The target was the DUF2007 domain-containing protein from Bacteroidota.

Target sequence: MEEKFVTVKTFTFPADVTMVQTYMEMRGIEVYFKNLVSNRLAYTLGDIDMQVKSSDYENAKAALIEGGFAKPEDFL

Starting minibinder sequence: HHPSPEEKKQIKKEALEALDETHAIFKEAMKGVLAAEKELGGKIVDELTQALQQGFREADKAIHDAMMAALAQ

Predicted starting complex, target first:
Amino acid sequence: MEEKFVTVKTFTFPADVTMVQTYMEMRGIEVYFKNLVSNRLAYTLGDIDMQVKSSDYENAKAALIEGGFAKPEDFL
Amino acid sequence: HHPSPEEKKQIKKEALEALDETHAIFKEAMKGVLAAEKELGGKIVDELTQALQQGFREADKAIHDAMMAALAQ
């Protein structure tokens, strides 16, 4: 369970990935993006999973809600 | 009258440069706003963060839309 990576939220647009990555870095939470396509000219990147260590999941969820990237309802 | 392959390549290059610059400006601005929380207060930082994020999303989309319009000519 520990040391595993879990998806906290999925993003579609490159701008959202940049915004949330910057925010989480400033919060001191290390994040990783799965399925990130390197084509920077694509308007959509498909479904990009933002992942964290399982031990960071609750902190990441709280940070996303505080930052306006998610609502509490998104995690029920 | 449609852009040539060379003109299309230049349009994409200019869009990429504009996107890179816009993303870099956002990163620096966001870091500055979040670092100022102790001086500005959490409420003001939240308001600035939301405004900055919305403006950045609109700018990113506008650059992409301009590129697509230029390529379609």
């Amino acid at each position: 369970m520990e040391e595993k990576f879990v998806t906290v939220k999925t993003f579609t647009f490159p701008a959202d990935v940049t915004m949330v990555q910057t925010y989480m870095e400033m919060r001191g939470i290390e994040v990783y993006f799965k399925n990130l396509v390197s084509n920077r000219l694509a308007y959509t990147l498909g479904d990009i999973d933002m992942q964290v260590k399982s031990s960071d999941y609750e902190n990441a969820k709280a940070a996303l809600i505080e930052g306006g990237f998610a609502k509490p309802e998104d995690f029920l | 009258h449609h852009p040539s392959p060379e003109e299309k390549k230049q349009i994409k290059k200019e869009a990429l440069e504009a996107l890179d610059e816009t993303h870099a400006i956002f990163k620096e601005a966001m870091k500055g706003v979040l670092a100022a929380e102790k001086e500005l207060g959490g409420k003001i930082v939240d308001e600035l963060t939301q405004a900055l994020q919305q403006g950045f999303r609109e700018a990113d989309k506008a650059i992409h839309d301009a590129m697509m319009a230029a390529l379609a000519q």

All structures and binding changes here were predicted by computation, not measured.

In the first candidate, M30L, the predicted interaction with the target benefited greatly. Met30, on the binder's first helix, had rested against target Thr22, while leucine touched both Thr22 and Met19. Binder Lys27 also reached Thr22, and binder Gln53 exchanged its Met19 contact for a hydrogen bond to target Asp16. The branched, less flexible leucine probably fitted this target helix more snugly, and the candidate became the parent sequence.

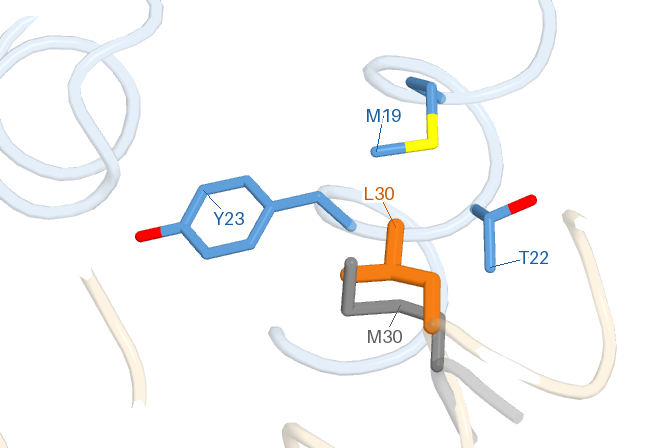
M30L beside target Met19, Thr22 and Tyr23, with the old side chain gray, the new one orange and target residues blue. Here and below, any dashes link polar atoms that lie close in one sampled model; some don't hold up in repeat predictions, and the text doesn't count them.

Modelled binding after F56L improved. On the binder's second helix, leucine met the same target residues as phenylalanine: Ala15, Thr18 and Met19. Binder Lys27 gained a salt bridge to target Glu25, while binder Gln53 and Arg57 reached Met19 and Ala15, respectively. A smaller hydrophobic group may have let its neighbours settle closer. The replacement was kept.

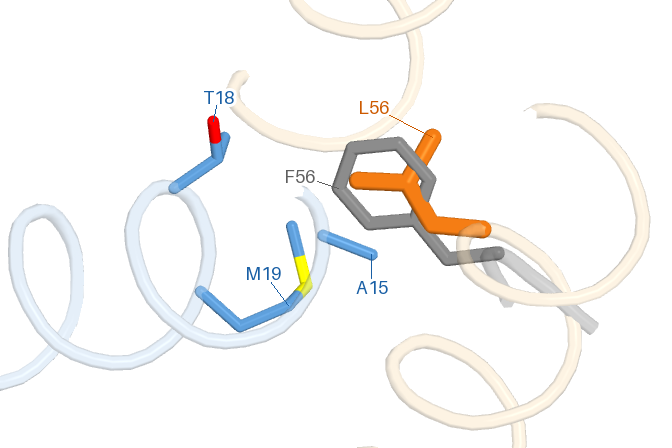
F56L with target Ala15, Thr18 and Met19.

In the Q53D candidate, predicted binding was about as strong as in the parent sequence. Binder Gln53 had hydrogen-bonded to target Asp16. Aspartate lost that bond, left target Phe69 and put two negative charges close together. The contacts did not explain why this cost so little, and glutamine stayed.

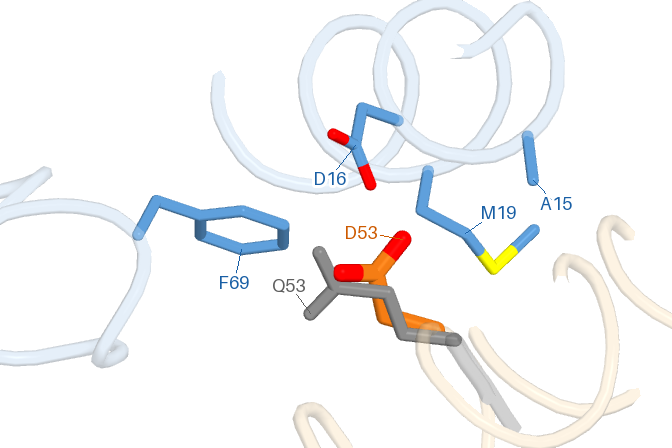
Q53D with target Ala15, Asp16, Met19 and Phe69.

For A35I, the prediction was essentially no change in binding. Binder Ala35 had only grazed target Met26, whereas the larger isoleucine lay against it. Extra hydrophobic contact at this edge apparently added little, and it was not adopted.

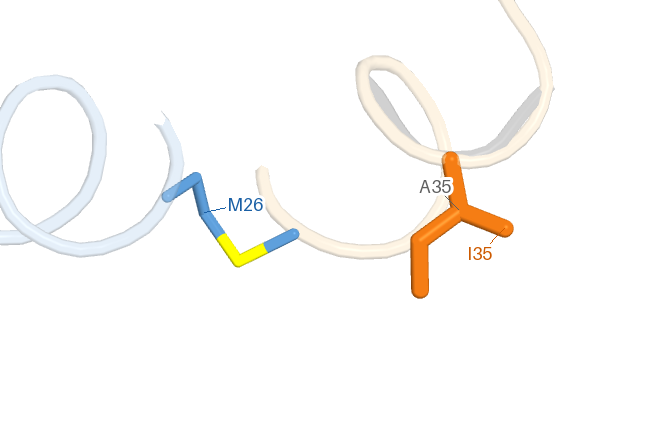
A35I beside target Met26.

Q53I left the computed interaction much as it was. Isoleucine preserved glutamine's contacts with target Met19 and Phe69 but could not hydrogen-bond to Asp16, again suggesting that this bond was dispensable. The parent sequence stood.

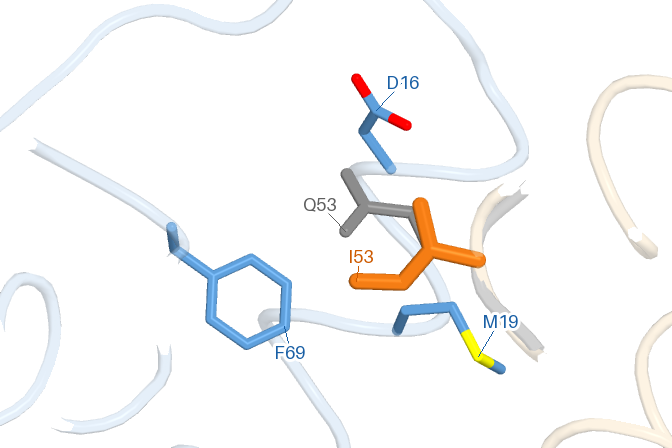
Q53I with target Asp16, Met19 and Phe69.

With H23I, the predicted interaction suffered badly. His23, on the binder's first helix, had touched target Pro14 and Thr18 and formed a hydrogen bond to the latter. Isoleucine, which has no polar group to offer a threonine hydroxyl, scarcely reached Thr18. Losing both the bond and the ring's close fit was the likely cause, so histidine was retained.

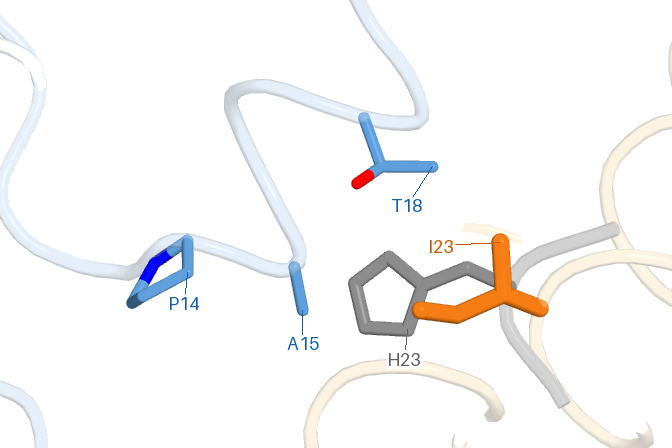
H23I with target Pro14, Ala15 and Thr18.

Expected binding after K12R was about unchanged. Lysine and arginine at binder position 12 both leaned on target Leu41, whose nonpolar side chain offered no partner for either charged tip. Lysine remained.

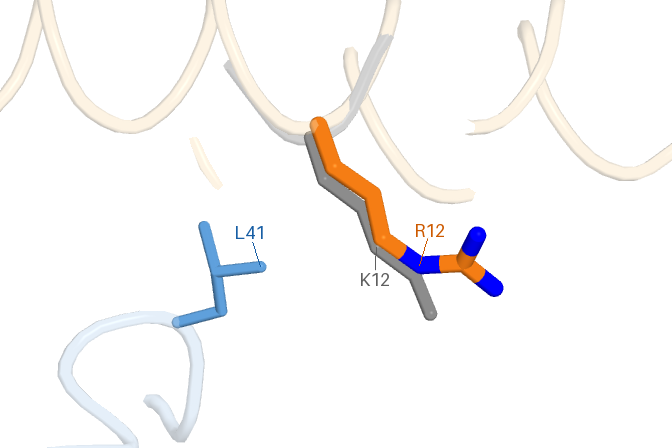
K12R beside target Leu41.

The L16F candidate was modelled to bind about as strongly as the parent sequence. Binder Leu16 had contacted Arg40 and Leu41 in a target loop. Phenylalanine kept only Leu41, and binder Lys12 lost touch with that residue. The bulkier ring seemed tolerated but unhelpful, and was set aside.

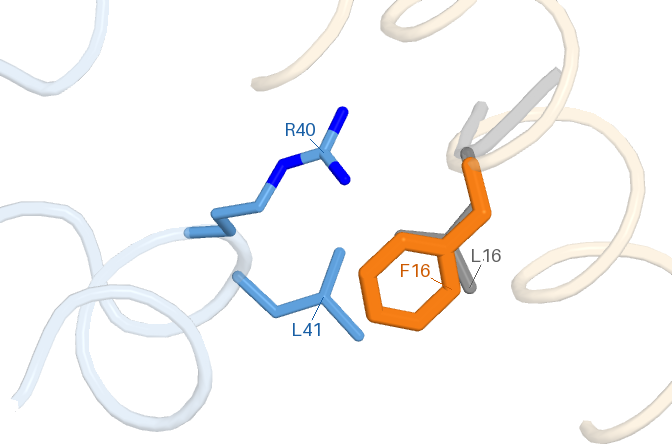
L16F with target Arg40 and Leu41.

For D46K, the prediction was enhanced binding. Asp46, on the binder's second helix, had hardly reached target Glu66, whereas lysine lay along Glu66, Gly67 and Gly68, where a target helix gave way to a loop. A longer, positive side chain plausibly suited this acidic spot better than a short, negative one. The gain came even though binder Glu37 now sat near Glu66, binder Lys27 lost its salt bridge, and binder His64 lost a hydrogen bond to the backbone of target Leu41. D46K joined the parent sequence.

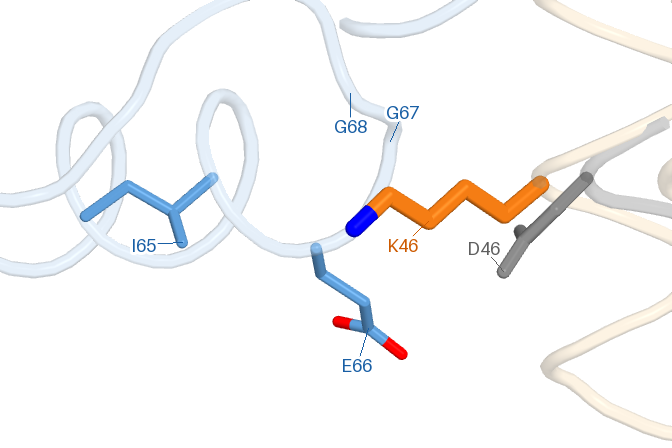
D46K with target Ile65, Glu66, Gly67 and Gly68.

With L16E, the computed interaction was largely unaffected. Glutamate maintained leucine's contacts with target Arg40 and Leu41 and added a salt bridge to Arg40. Binder Asp20 already paired with that arginine, perhaps leaving little for a second acid to contribute. The replacement was dropped.

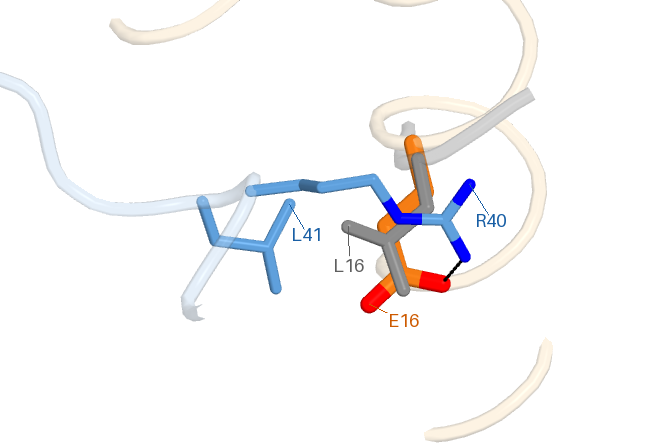
L16E with target Arg40 and Leu41.

Predicted binding after G42K stayed about level. Binder Gly42 had made no lasting contact with the target, while lysine formed a salt bridge to target Glu66. Charge pairs at an interface's rim compete with water, which may have limited its value. It was not carried forward.

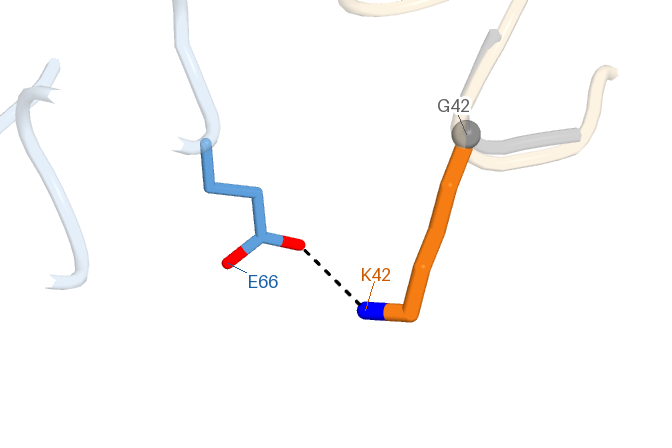
G42K beside target Glu66.

In the Q53R candidate, modelled binding roughly matched that of the parent sequence. Arginine replaced the hydrogen bond to target Asp16 with a salt bridge and still touched Met19 and Phe69. Acidic, hydrophobic and basic replacements had now fared alike, so this binder position appeared permissive. Glutamine stayed.

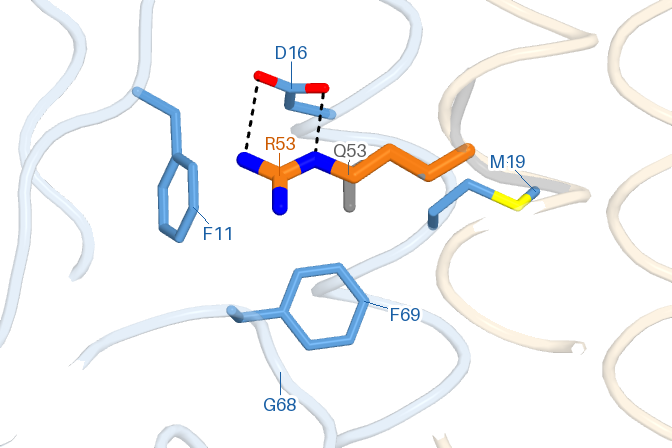
Q53R with target Phe11, Asp16, Met19, Gly68 and Phe69.

L16M was predicted to do little to binding. Methionine held on to target Leu41 but gave up leucine's contact with Arg40. As with phenylalanine, that loss seemed unimportant, and the parent sequence kept leucine.

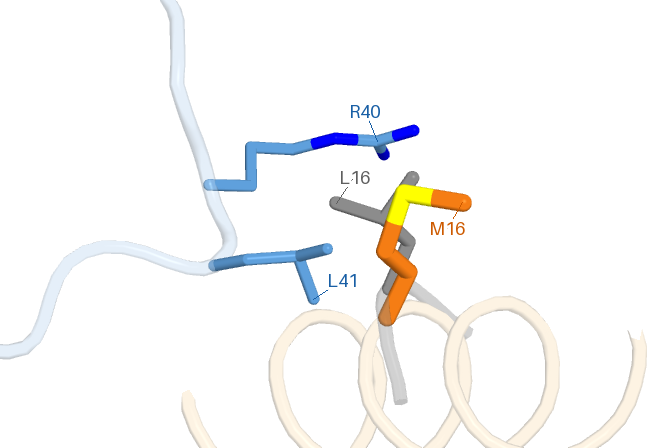
L16M with target Arg40 and Leu41.

T49W sharply weakened the computed interaction. Thr49, on the binder's second helix, had sat against target Phe69, and tryptophan reached target Tyr23 as well. However, binder Leu30 lost its own contact with Tyr23, and binder Lys46 parted from target Gly67. The large ring probably disturbed the surrounding fit, and the return of the polar bonds from binder Lys27 and His64 did not compensate. Threonine was retained.

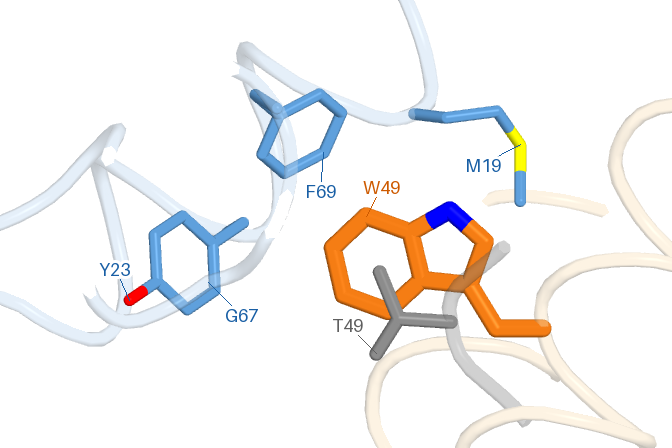
T49W with target Met19, Tyr23, Gly67 and Phe69.

With K12L, the modelled interaction was essentially unaffected. Leucine touched target Leu41 just as lysine had, suggesting that binder position 12 did not need a charge. The parent sequence was left as it was.

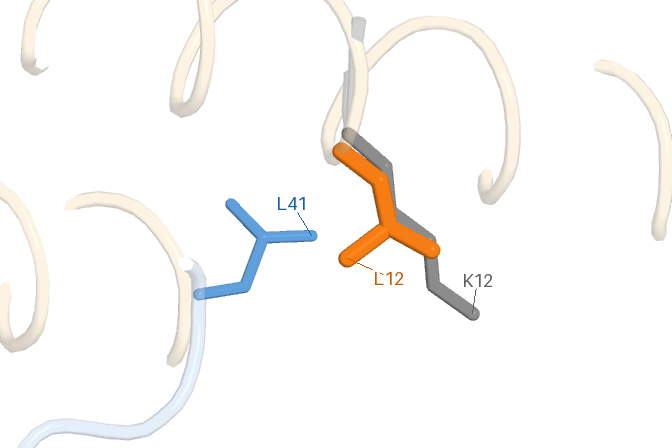
K12L beside target Leu41.

Expected binding after K61R was much the same. Both side chains at binder position 61 rested on target Tyr43, which binder Asp60 now also touched. The two long, positive residues seemed interchangeable beside this aromatic ring, and lysine stayed.

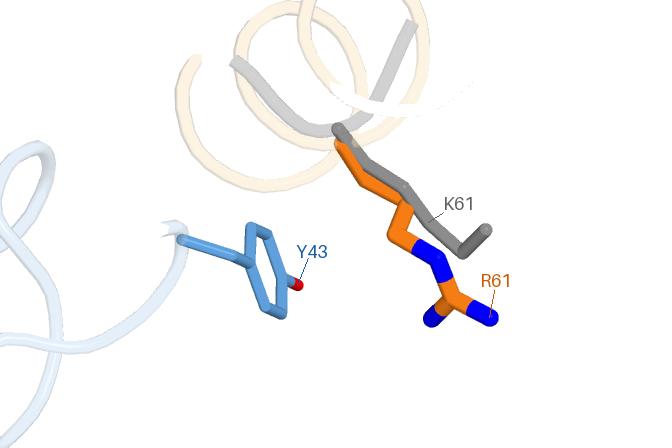
K61R beside target Tyr43.

In the R57I candidate, predicted binding was on a par with the parent sequence. Binder Arg57 had contacted target Phe13 and Ala15 and formed a salt bridge with Asp16. Isoleucine kept the first two, lost the bridge and reached target Tyr43. Either the new contact offset the loss or the bridge had mattered little. The replacement was not adopted.

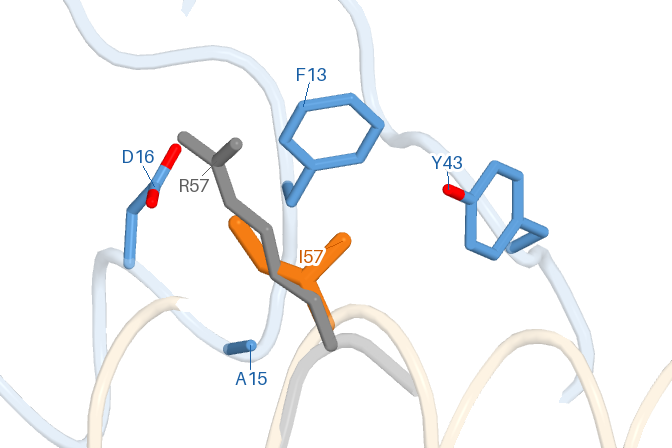
R57I with target Phe13, Ala15, Asp16 and Tyr43.

The best design overall was M30L/F56L/D46K. It was predicted to bind far better than the starting sequence, and its interface was modelled with confidence.

Final sequence: HHPSPEEKKQIKKEALEALDETHAIFKEALKGVLAAEKELGGKIVKELTQALQQGLREADKAIHDAMMAALAQ

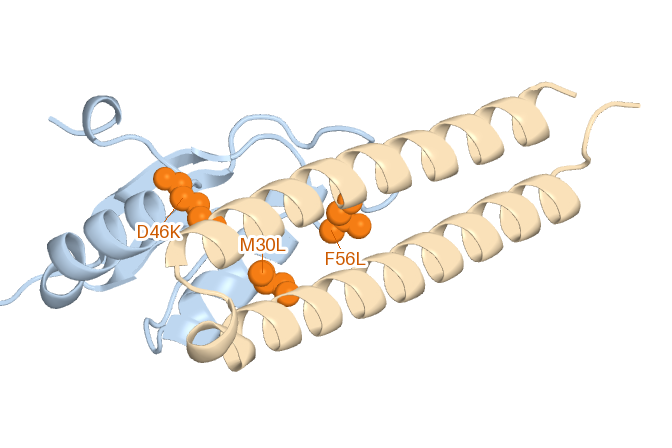
The final complex, with the target pale blue, the binder pale orange and the M30L/F56L/D46K side chains as orange spheres.

The predictions favored medium-sized hydrophobic side chains against the target helix running through Ala15 to Tyr23, namely leucines at binder positions 30 and 56. They also favored a hydrogen-bonding histidine at binder position 23, facing target Thr18, and lysine over aspartate at position 46, beside target Glu66 to Gly68. The modest threonine at binder position 49 suited the space next to target Phe69.

Binder positions 12, 16, 35, 42, 53, 57 and 61 tolerated the replacements tried without predicted gain, and new salt bridges from positions 16, 42 and 53 were not enough to improve a design. The changes to avoid, by these predictions, were trading binder His23 for a nonpolar residue such as isoleucine and placing a ring as bulky as tryptophan at position 49.